Scientist: The target is a GCN5-related N-acetyltransferase from Actinomycetes.

Target sequence: MSTDVREAAAHDNARWCAAVCASHGLTGRIDADAWSVPRRSPQWYPDAVTLRPGVDPEALLARIDAGAGASVKDSFADLDLSAYGFRVLFEAQWIHRRPTDPPADPPLTPVTTPEGLAAWASAHGGGELFRPALLADPHIRVLARHDERGAVVGGAVVSGDDPSGVSNLFSHVGDLGTIWRAVVATRPGVALVGYETAPDLPPARQAGFLPAGPLRVWLR

Starting minibinder: MAIEELAQEIASKLAKGFSTIEIYWAIATLSDEEYDKANNADPEEAKELIKKLVEEGKLPESLRERLK

Predicted starting complex, target first:
Amino acid sequence: MSTDVREAAAHDNARWCAAVCASHGLTGRIDADAWSVPRRSPQWYPDAVTLRPGVDPEALLARIDAGAGASVKDSFADLDLSAYGFRVLFEAQWIHRRPTDPPADPPLTPVTTPEGLAAWASAHGGGELFRPALLADPHIRVLARHDERGAVVGGAVVSGDDPSGVSNLFSHVGDLGTIWRAVVATRPGVALVGYETAPDLPPARQAGFLPAGPLRVWLR
Amino acid sequence: MAIEELAQEIASKLAKGFSTIEIYWAIATLSDEEYDKANNADPEEAKELIKKLVEEGKLPESLRERLK
């Protein structure tokens, strides 16, 4: 059984990063070692994501624009990029939830139009990062919570199929635990993966997500 | 480092409902000069930094209300 949860989570996250980059016209390269883009990725997105332990740092950095502002998602927390002028931007944990009975929480609602995406992106804070081409990808689900007036007040992205990756969670009207539970309710019977920094682990844990190993992001 | 502590303080006190990941990425957009100032920030300077990032569209507008 080769089902390393971190490998599955890293692969899904790389595909999500690739989808965002592609929506900006930036085509990446994926192989057994990593996903990477040859030019600077959009704000909030890495230039590379490692997909296995033991990736050669020099070979990895040769695939990207490795100058000032470059970033690498070190999915197995096993790189040392300090010799190349990088520092750790943050450390996080991969998280995983086995498929179980869903909570009773209301599910999130799919965003399916460019206008809906613009509203979601504004509420999220990412704005122009989320381009309409994302809506054409059948493996990307942009999900919203609306208030009684129809305004977007929370949401998340769910990528991939089984497992599904969860990212970009936000809430204007409560803590993130409510959104985590709503994602679970939206994807019943599917294993879920994601990652969070230490302060954000408790809300995910309350929704049944457990830590599955460290990762970190390097920034030059 | 101060930036790491700042991001964690922001996440725990000011940005409930937002992931610290987005806060870290927003901080990564700072110039070298801004980054050096942030490394030495006290809590009030941290609030001003977050307000600036909200004004620049790098963090959600709703976070502005939490800075009061």
């Amino acid at each position: 059984m080769s089902t390393d949860v971190r490998e599955a989570a890293a692969h899904d996250n790389a595909r999500w990063c690739a989808a965002v980059c592609a929506s900006h016209g930036l085509t990446g390269r994926i192989d057994a070692d990593a996903w990477s883009v040859p030019r600077r990725s959009p704000q909030w997105y890495p230039d590379a994501v490692t997909l296995r332990p033991g990736v050669d740092p020099e070979a990895l950095l040769a695939r990207i624009d490795a100058g000032a502002g470059a970033s690498v998602k070190d999915s197995f927390a096993d790189l040392d990029l300090s010799a190349y002028g990088f520092r750790v931007l943050f450390e996080a944990q991969w998280i995983h939830r086995r498929p179980t009975d869903p909570p009773a929480d209301p599910p999130l609602t799919p965003v399916t139009t460019p206008e809906g995406l613009a509203a979601w992106a504004s509420a999220h804070g990412g704005g122009e990062l989320f381009r309409p081409a994302l809506l054409a990808d059948p493996h990307i689900r942009v999900l919203a919570r609306h208030d009684e007036r129809g305004a977007v007040v929370g949401g998340a992205v769910v990528s991939g199929d089984d497992p599904s990756g969860v990212s970009n969670l936000f809430s204007h009207v409560g803590d993130l635990g409510t959104i985590w539970r709503a994602v679970v309710a939206t994807r019943p019977g599917v294993a879920l993966v994601g990652y969070e920094t230490a302060p954000d682990l408790p809300p995910a844990r309350q929704a049944g997500f457990l830590p599955a190993g460290p990762l970190r992001v390097w920034l030059r | 480092m101060a930036i790491e502590e700042l991001a964690q303080e922001i996440a725990s006190k000011l940005a409930k409902g937002f992931s610290t990941i987005e806060i870290y990425w927003a901080i990564a957009t700072l110039s070298d000069e801004e980054y050096d100032k942030a490394n030495n920030a006290d809590p009030e300077e941290a609030k001003e930094l977050i307000k600036k990032l909200v004004e620049e569209g790098k963090l959600p507008e709703s976070l502005r209300e939490r800075l009061k």

Colleague: Every structure and binding effect here is computed rather than measured.

Scientist: Summarise what Glu22Thr+Ala28Trp+Lys58Val+Ser62Leu does to binding.

Colleague: Predicted binding is reduced, so the starting design remains the reference. Binder Ala28 sits in helix 2 against target Leu89 and Leu219, where tryptophan may be too bulky. The variant has no reliable placement, though, and any of the edits could contribute.

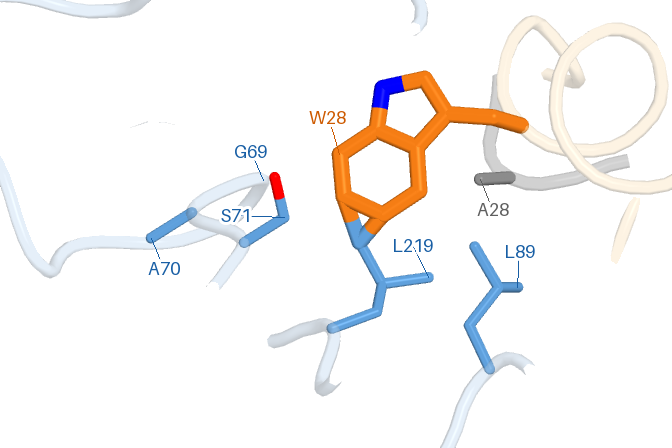
Ala28Trp near target Leu89 and Leu219, with the old side chain gray, the new one orange and target residues blue. Here and below, any dashes link polar atoms that lie close in one sampled model; the discussion ignores those that don't recur across predictions.

Scientist: Does binding get worse or better with Phe18Ser+Ile21Val?

Colleague: Worse, the prediction says. Binder Phe18 rests on target Phe170 and His172, and binder Ile21 on target Phe90, Tyr195 and Glu196. No dependable arrangement emerges afterwards, perhaps because shrinking both removes too much nonpolar surface.

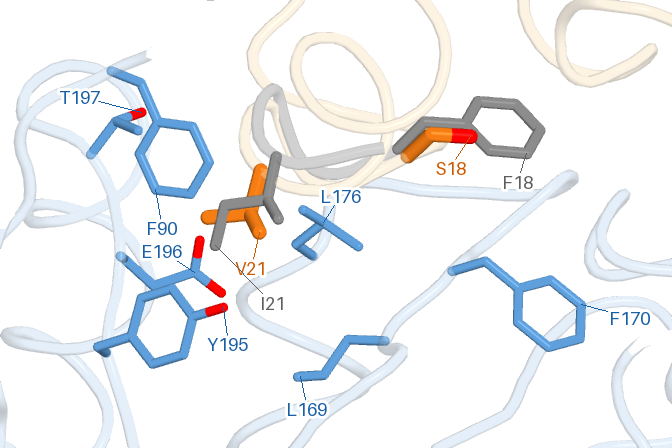
Phe18Ser+Ile21Val with target Phe90, Phe170 and Tyr195.

Scientist: Does Ala2Ser+Glu4Gln+Phe18His make this a better binder?

Colleague: Yes, it is predicted to, and it becomes the reference. Binder Ser2 makes no steady contact, while Gln4 brushes target Val88 and Leu89. Binder His18 trades phenylalanine's packing for glancing contacts around target Ser171 and His172. These contacts don't explain the gain.

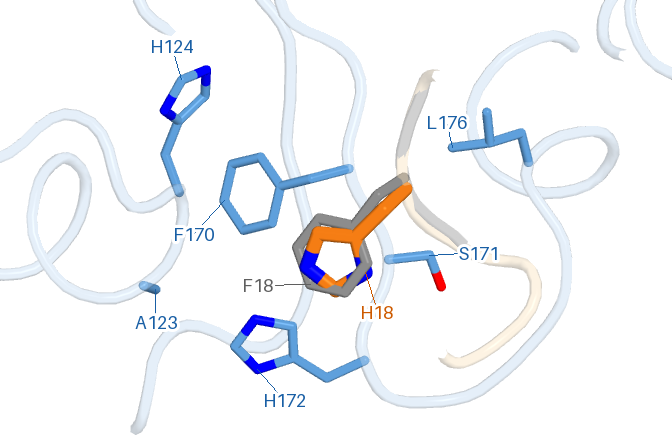
Phe18His with target His124, Phe170 and His172.

Scientist: Could Lys16Gly+Glu22Pro+Trp25Phe+Ala28Gly give a tighter hold?

Colleague: Yes, a far tighter predicted hold, making this the reference. Binder Gly16 gains a backbone hydrogen bond with target Ser171, perhaps through glycine's flexibility. Binder Pro22 still meets target Trp44 but loses glutamate's bond to target His124, whose backbone now bonds to binder His18. Binder Phe25 stays against target Trp44, Tyr45 and Phe90, while Gly28 only grazes target Leu89 and Leu219. No single edit can take the credit.

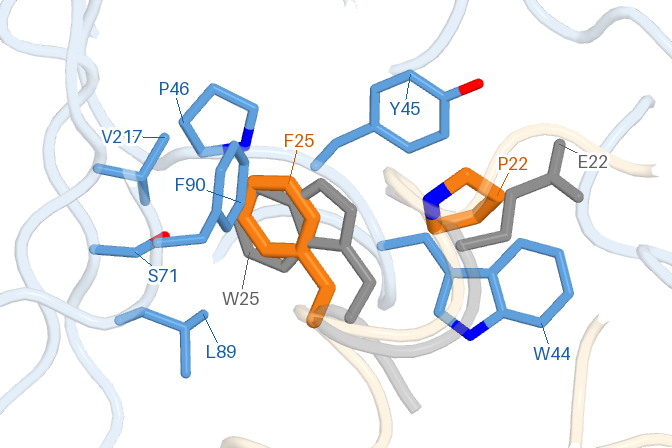
Glu22Pro+Trp25Phe with target Trp44, Tyr45 and Phe90.

Scientist: Give me a call on Leu14Lys+Tyr24Leu: keep, cut, or indifferent?

Colleague: Cut; modelled binding worsens sharply. Binder Tyr24 spans target Leu89, Phe90 and Thr197, whereas leucine retains only Phe90, suggesting this surface suits a broad ring. Binder Lys14 loses a light touch on target His172, and the adjoining binder loop sheds contacts.

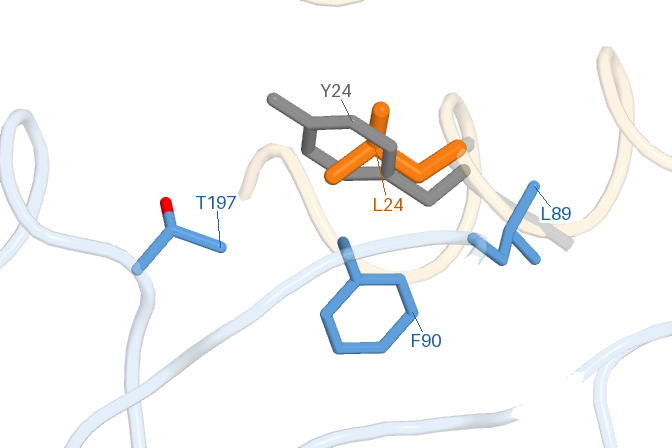
Tyr24Leu with target Leu89, Phe90 and Thr197.

Scientist: Summarise the effect of Gly17Ser+Phe25Arg+Tyr35Trp+Lys58Arg.

Colleague: Greatly reduced binding is predicted, and the binder shifts. Of phenylalanine's partners, binder Arg25 keeps only target Trp44; a charge probably suits this nonpolar patch poorly. The edits at binder positions 17 and 58 also lose backbone hydrogen bonds to target Ser171 and Trp44, respectively.

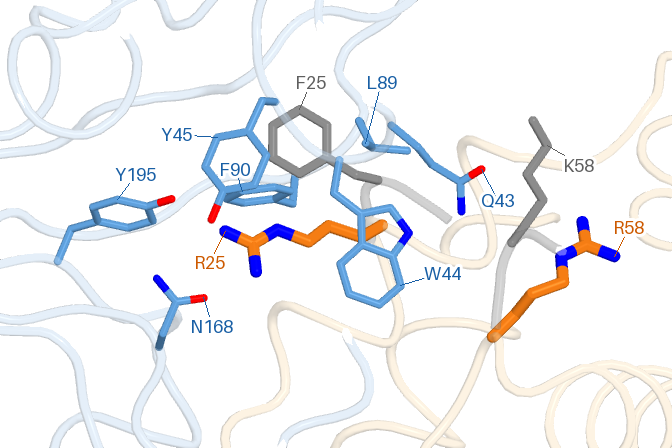
Phe25Arg+Lys58Arg with target Gln43, Trp44 and Phe90.

Scientist: Is binding worse or better with Ala15Arg+Ser19Asn+Leu59Ala?

Colleague: Much worse, by prediction. Binder Ser19 hydrogen-bonds to target Glu196 and the backbone of target Leu169; the longer asparagine does neither. Binder Arg15 loses alanine's contact with target His172, and the loop's bonds to target Ser171 vanish. Small side chains may let this loop lie close.

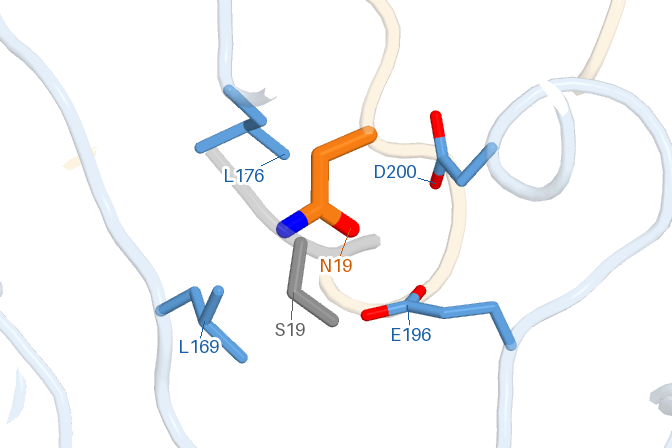
Ser19Asn with target Leu169 and Glu196.

Scientist: Does Leu14Arg+Ile21Val+Leu30Tyr improve the binder?

Colleague: No, it is predicted to be far worse, with no trustworthy placement. Valine shortens the side chain facing target Phe90 and Tyr195. Both binder leucines only skim the target, so replacing them might instead disturb the binder's own fold.

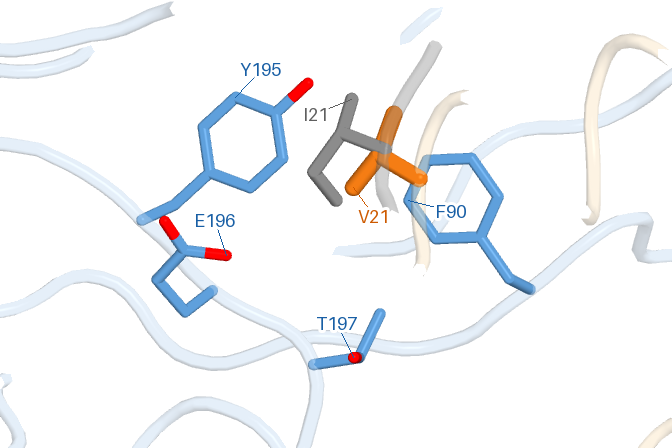
Ile21Val with target Phe90, Tyr195 and Glu196.

Scientist: Could Gln8Lys+His18Lys+Ile21Gly+Pro22Arg tighten the hold?

Colleague: No, the expected hold is far looser, and its geometry uncertain. Every replaced residue touches the target, including binder Gln8 on target Pro199. Glycine at binder position 21 removes a hydrophobic side chain altogether and may destabilise helix 2.

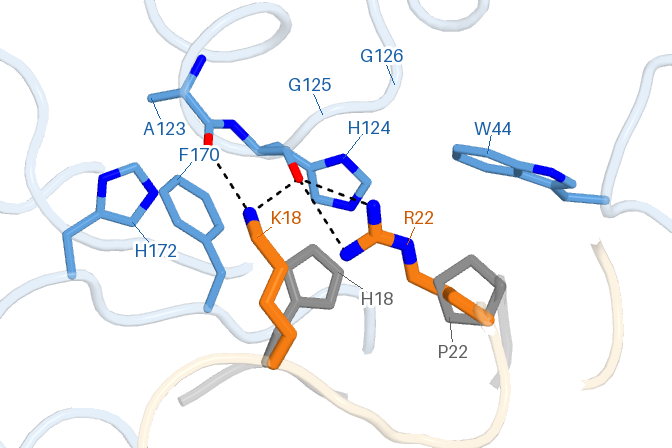
His18Lys+Pro22Arg with target Trp44, His124 and Phe170.

Scientist: Your call on Ala15Met+Tyr24Arg+Phe25Trp+Tyr35Asn: keep, cut, or indifferent?

Colleague: Cut; computed binding falls steeply, leaving no clear placement. Both binder tyrosines lie against target Leu89, which arginine and asparagine may cover poorly. Tryptophan at binder position 25 fits in the starting design, so it seems a less likely cause.

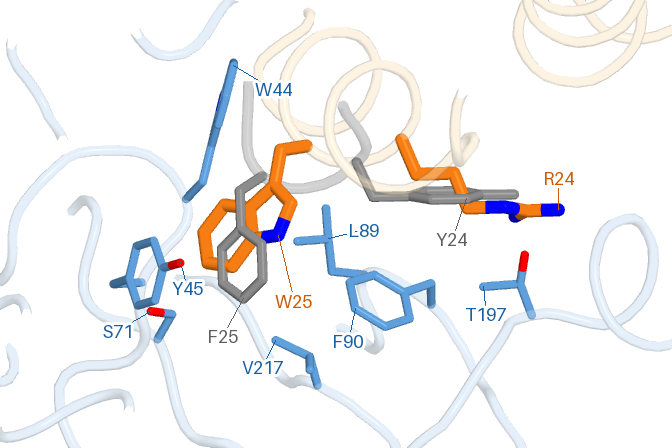
Tyr24Arg+Phe25Trp with target Trp44, Leu89 and Phe90.

Scientist: Sum up the consequence of Lys13Glu+His18Lys+Ser19Asn+Gly28Ala.

Colleague: Much weaker predicted binding. The binder moves, its Lys18 loses histidine's contacts with target His124 and Phe170, and its Asn19 again lacks serine's hydrogen bonds. A new backbone bond from binder Ala28 to target Arg87 apparently cannot compensate.

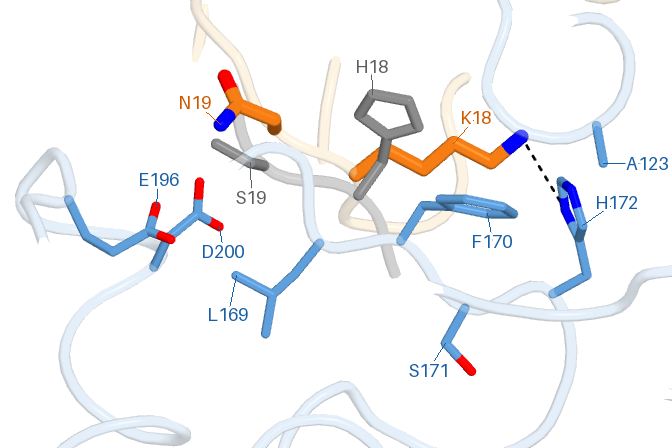
His18Lys+Ser19Asn with target Leu169, Phe170 and Glu196.

Scientist: Does binding get worse or better with Leu14Tyr+His18Phe+Tyr24Phe+Leu30Lys?

Colleague: Far worse, as modelled. Phenylalanine's side chain cannot replace binder His18's hydrogen bond to the backbone of target His124. Yet the starting design accommodates Phe18, and without a credible structure the cause stays open.

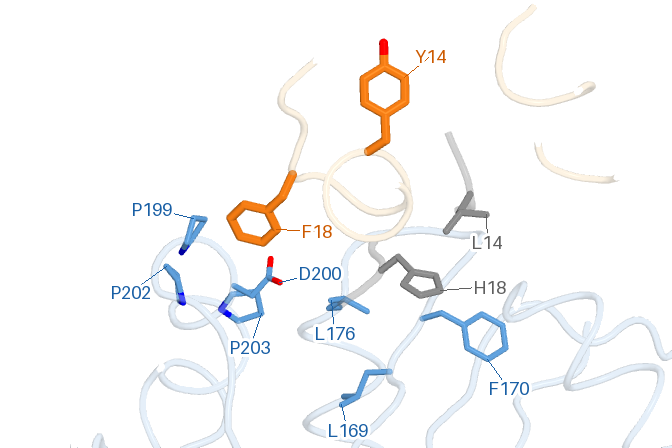
Leu14Tyr+His18Phe laid onto the reference's pose, with target Phe170, Leu176 and Asp200.

Scientist: Does Ile3Arg+Ala11His make a better binder?

Colleague: Yes, in prediction, and it becomes the reference. Neither helix 1 position has a steady target contact beforehand. Now binder His11 hydrogen-bonds to target Asp200, and binder Arg3 lies against target Arg87 despite their like charges. The binder shifts, giving up some loop contacts while its Gln4 bonds to the backbone of target Val88. Engaging helix 1 plausibly explains the pair's gain.

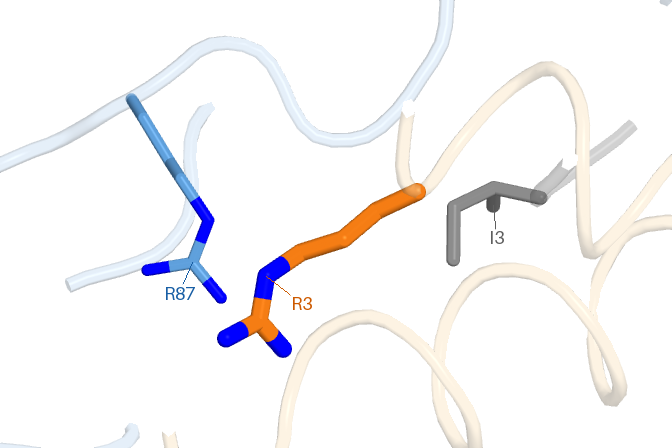
Ile3Arg with target Arg87.

Scientist: Could Gln4Ile+His18Thr+Thr20Tyr+Gly28Leu strengthen the hold?

Colleague: No, the predicted hold is much looser. Binder Tyr20 meets target Thr197 but forfeits threonine's hydrogen bonds to target Asp200. Binder Ile4 loses the bond to target Val88, and binder Thr18 leaves target Phe170. Added packing between binder Leu28 and target Leu89 seems a poor exchange.

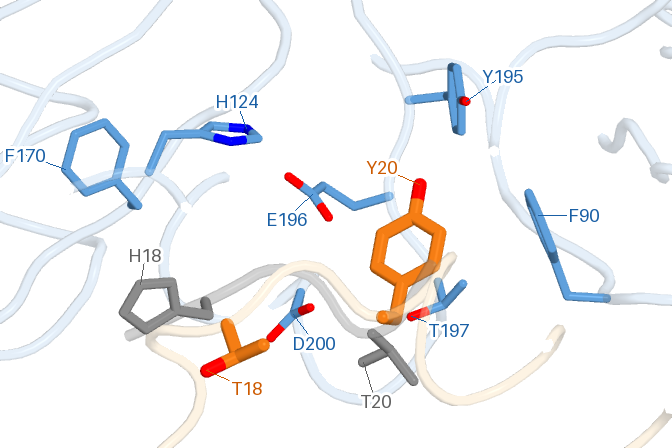
His18Thr+Thr20Tyr with target Phe170, Thr197 and Asp200.

Scientist: Keep, cut, or indifferent on Ile21Lys+Pro22Ala+Lys58Phe+Leu59Ser?

Colleague: Cut; expected binding worsens greatly, and no convincing complex emerges. Binder Lys21 would bring a charge against target Phe90 and Tyr195, where shedding water is probably costly. The other edits all alter residues beside target Trp44.

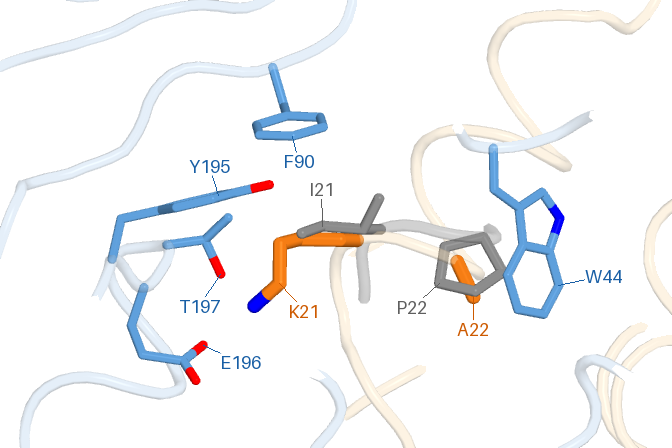
Ile21Lys+Pro22Ala with target Trp44, Phe90 and Tyr195.

Scientist: Summarise the effect of His18Asn+Thr20Arg+Ile21Met+Arg66Val.

Colleague: Strongly reduced binding is predicted. Binder Arg20 forms a salt bridge with target Asp200, replacing threonine's backbone and side-chain hydrogen bonds. Binder His11 also lets go of that aspartate, and binder Met21 loses target Tyr195. Close fit may matter more here than opposite charges.

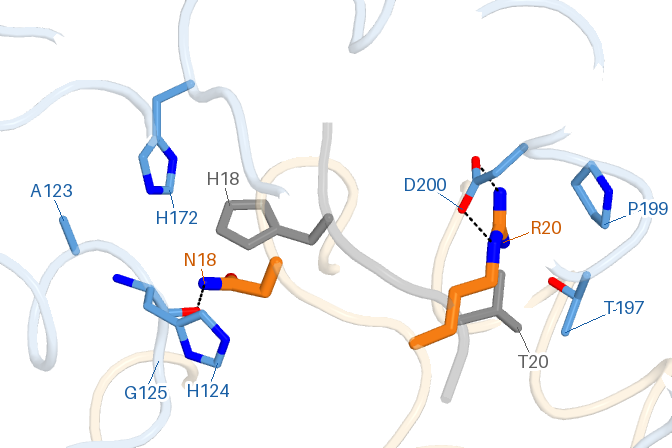
His18Asn+Thr20Arg with target His124, Pro199 and Asp200.

Scientist: Is binding worse or better with Ser12Lys+Gly16Glu+Ile21Val?

Colleague: Most likely neither; predicted binding is about the same, so the reference stays. Binder Lys12 and Glu16 make no steady target contact. Binder Val21 keeps target Phe90 but loses target Tyr195. Valine is tolerated here, suggesting its earlier losses depend on the accompanying edits or the background.

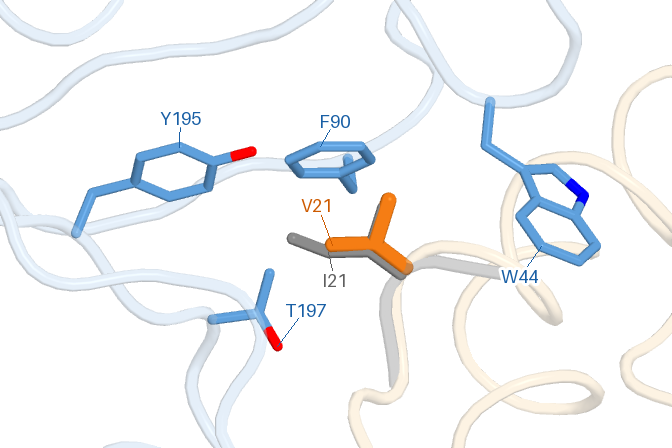
Ile21Val with target Phe90 and Tyr195.

Scientist: Which design comes out best overall?

Colleague: The one carrying Ala2Ser+Glu4Gln+Phe18His, then Lys16Gly+Glu22Pro+Trp25Phe+Ala28Gly, then Ile3Arg+Ala11His. It is predicted to bind far better than the start, with a confidently modelled interface.

Final sequence: MSRQELAQEIHSKLAGGHSTIPIYFAIGTLSDEEYDKANNADPEEAKELIKKLVEEGKLPESLRERLK

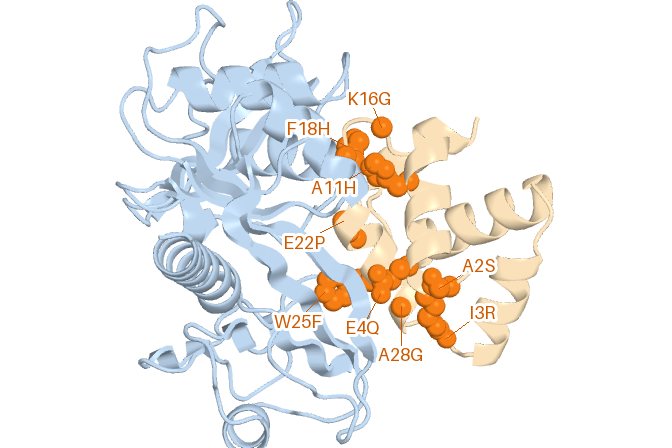
The whole final complex, with the target pale blue, the binder pale orange and side chains that differ from the start as orange spheres.

Scientist: What does this target want from a binder?

Colleague: The predictions favor a hydrophobic face on helix 2: isoleucine, or perhaps valine, at binder position 21 against target Phe90, tyrosine at 24 across target Phe90 and Thr197, and proline at 22 with an aromatic ring at 25 against target Trp44.

Around that face, they favor hydrogen bonds: binder Thr20 and His11 to target Asp200, binder Gln4 to target Val88, and binder Gly17 to target Ser171. The binder's loop fares best with histidine at 18, beside target Phe170, and a small serine at 19.

They disfavor positive charges at binder positions 18, 21, 24 and 25, and larger side chains at 15, 19 and 20. Since the edits come in groups, each preference remains an inference.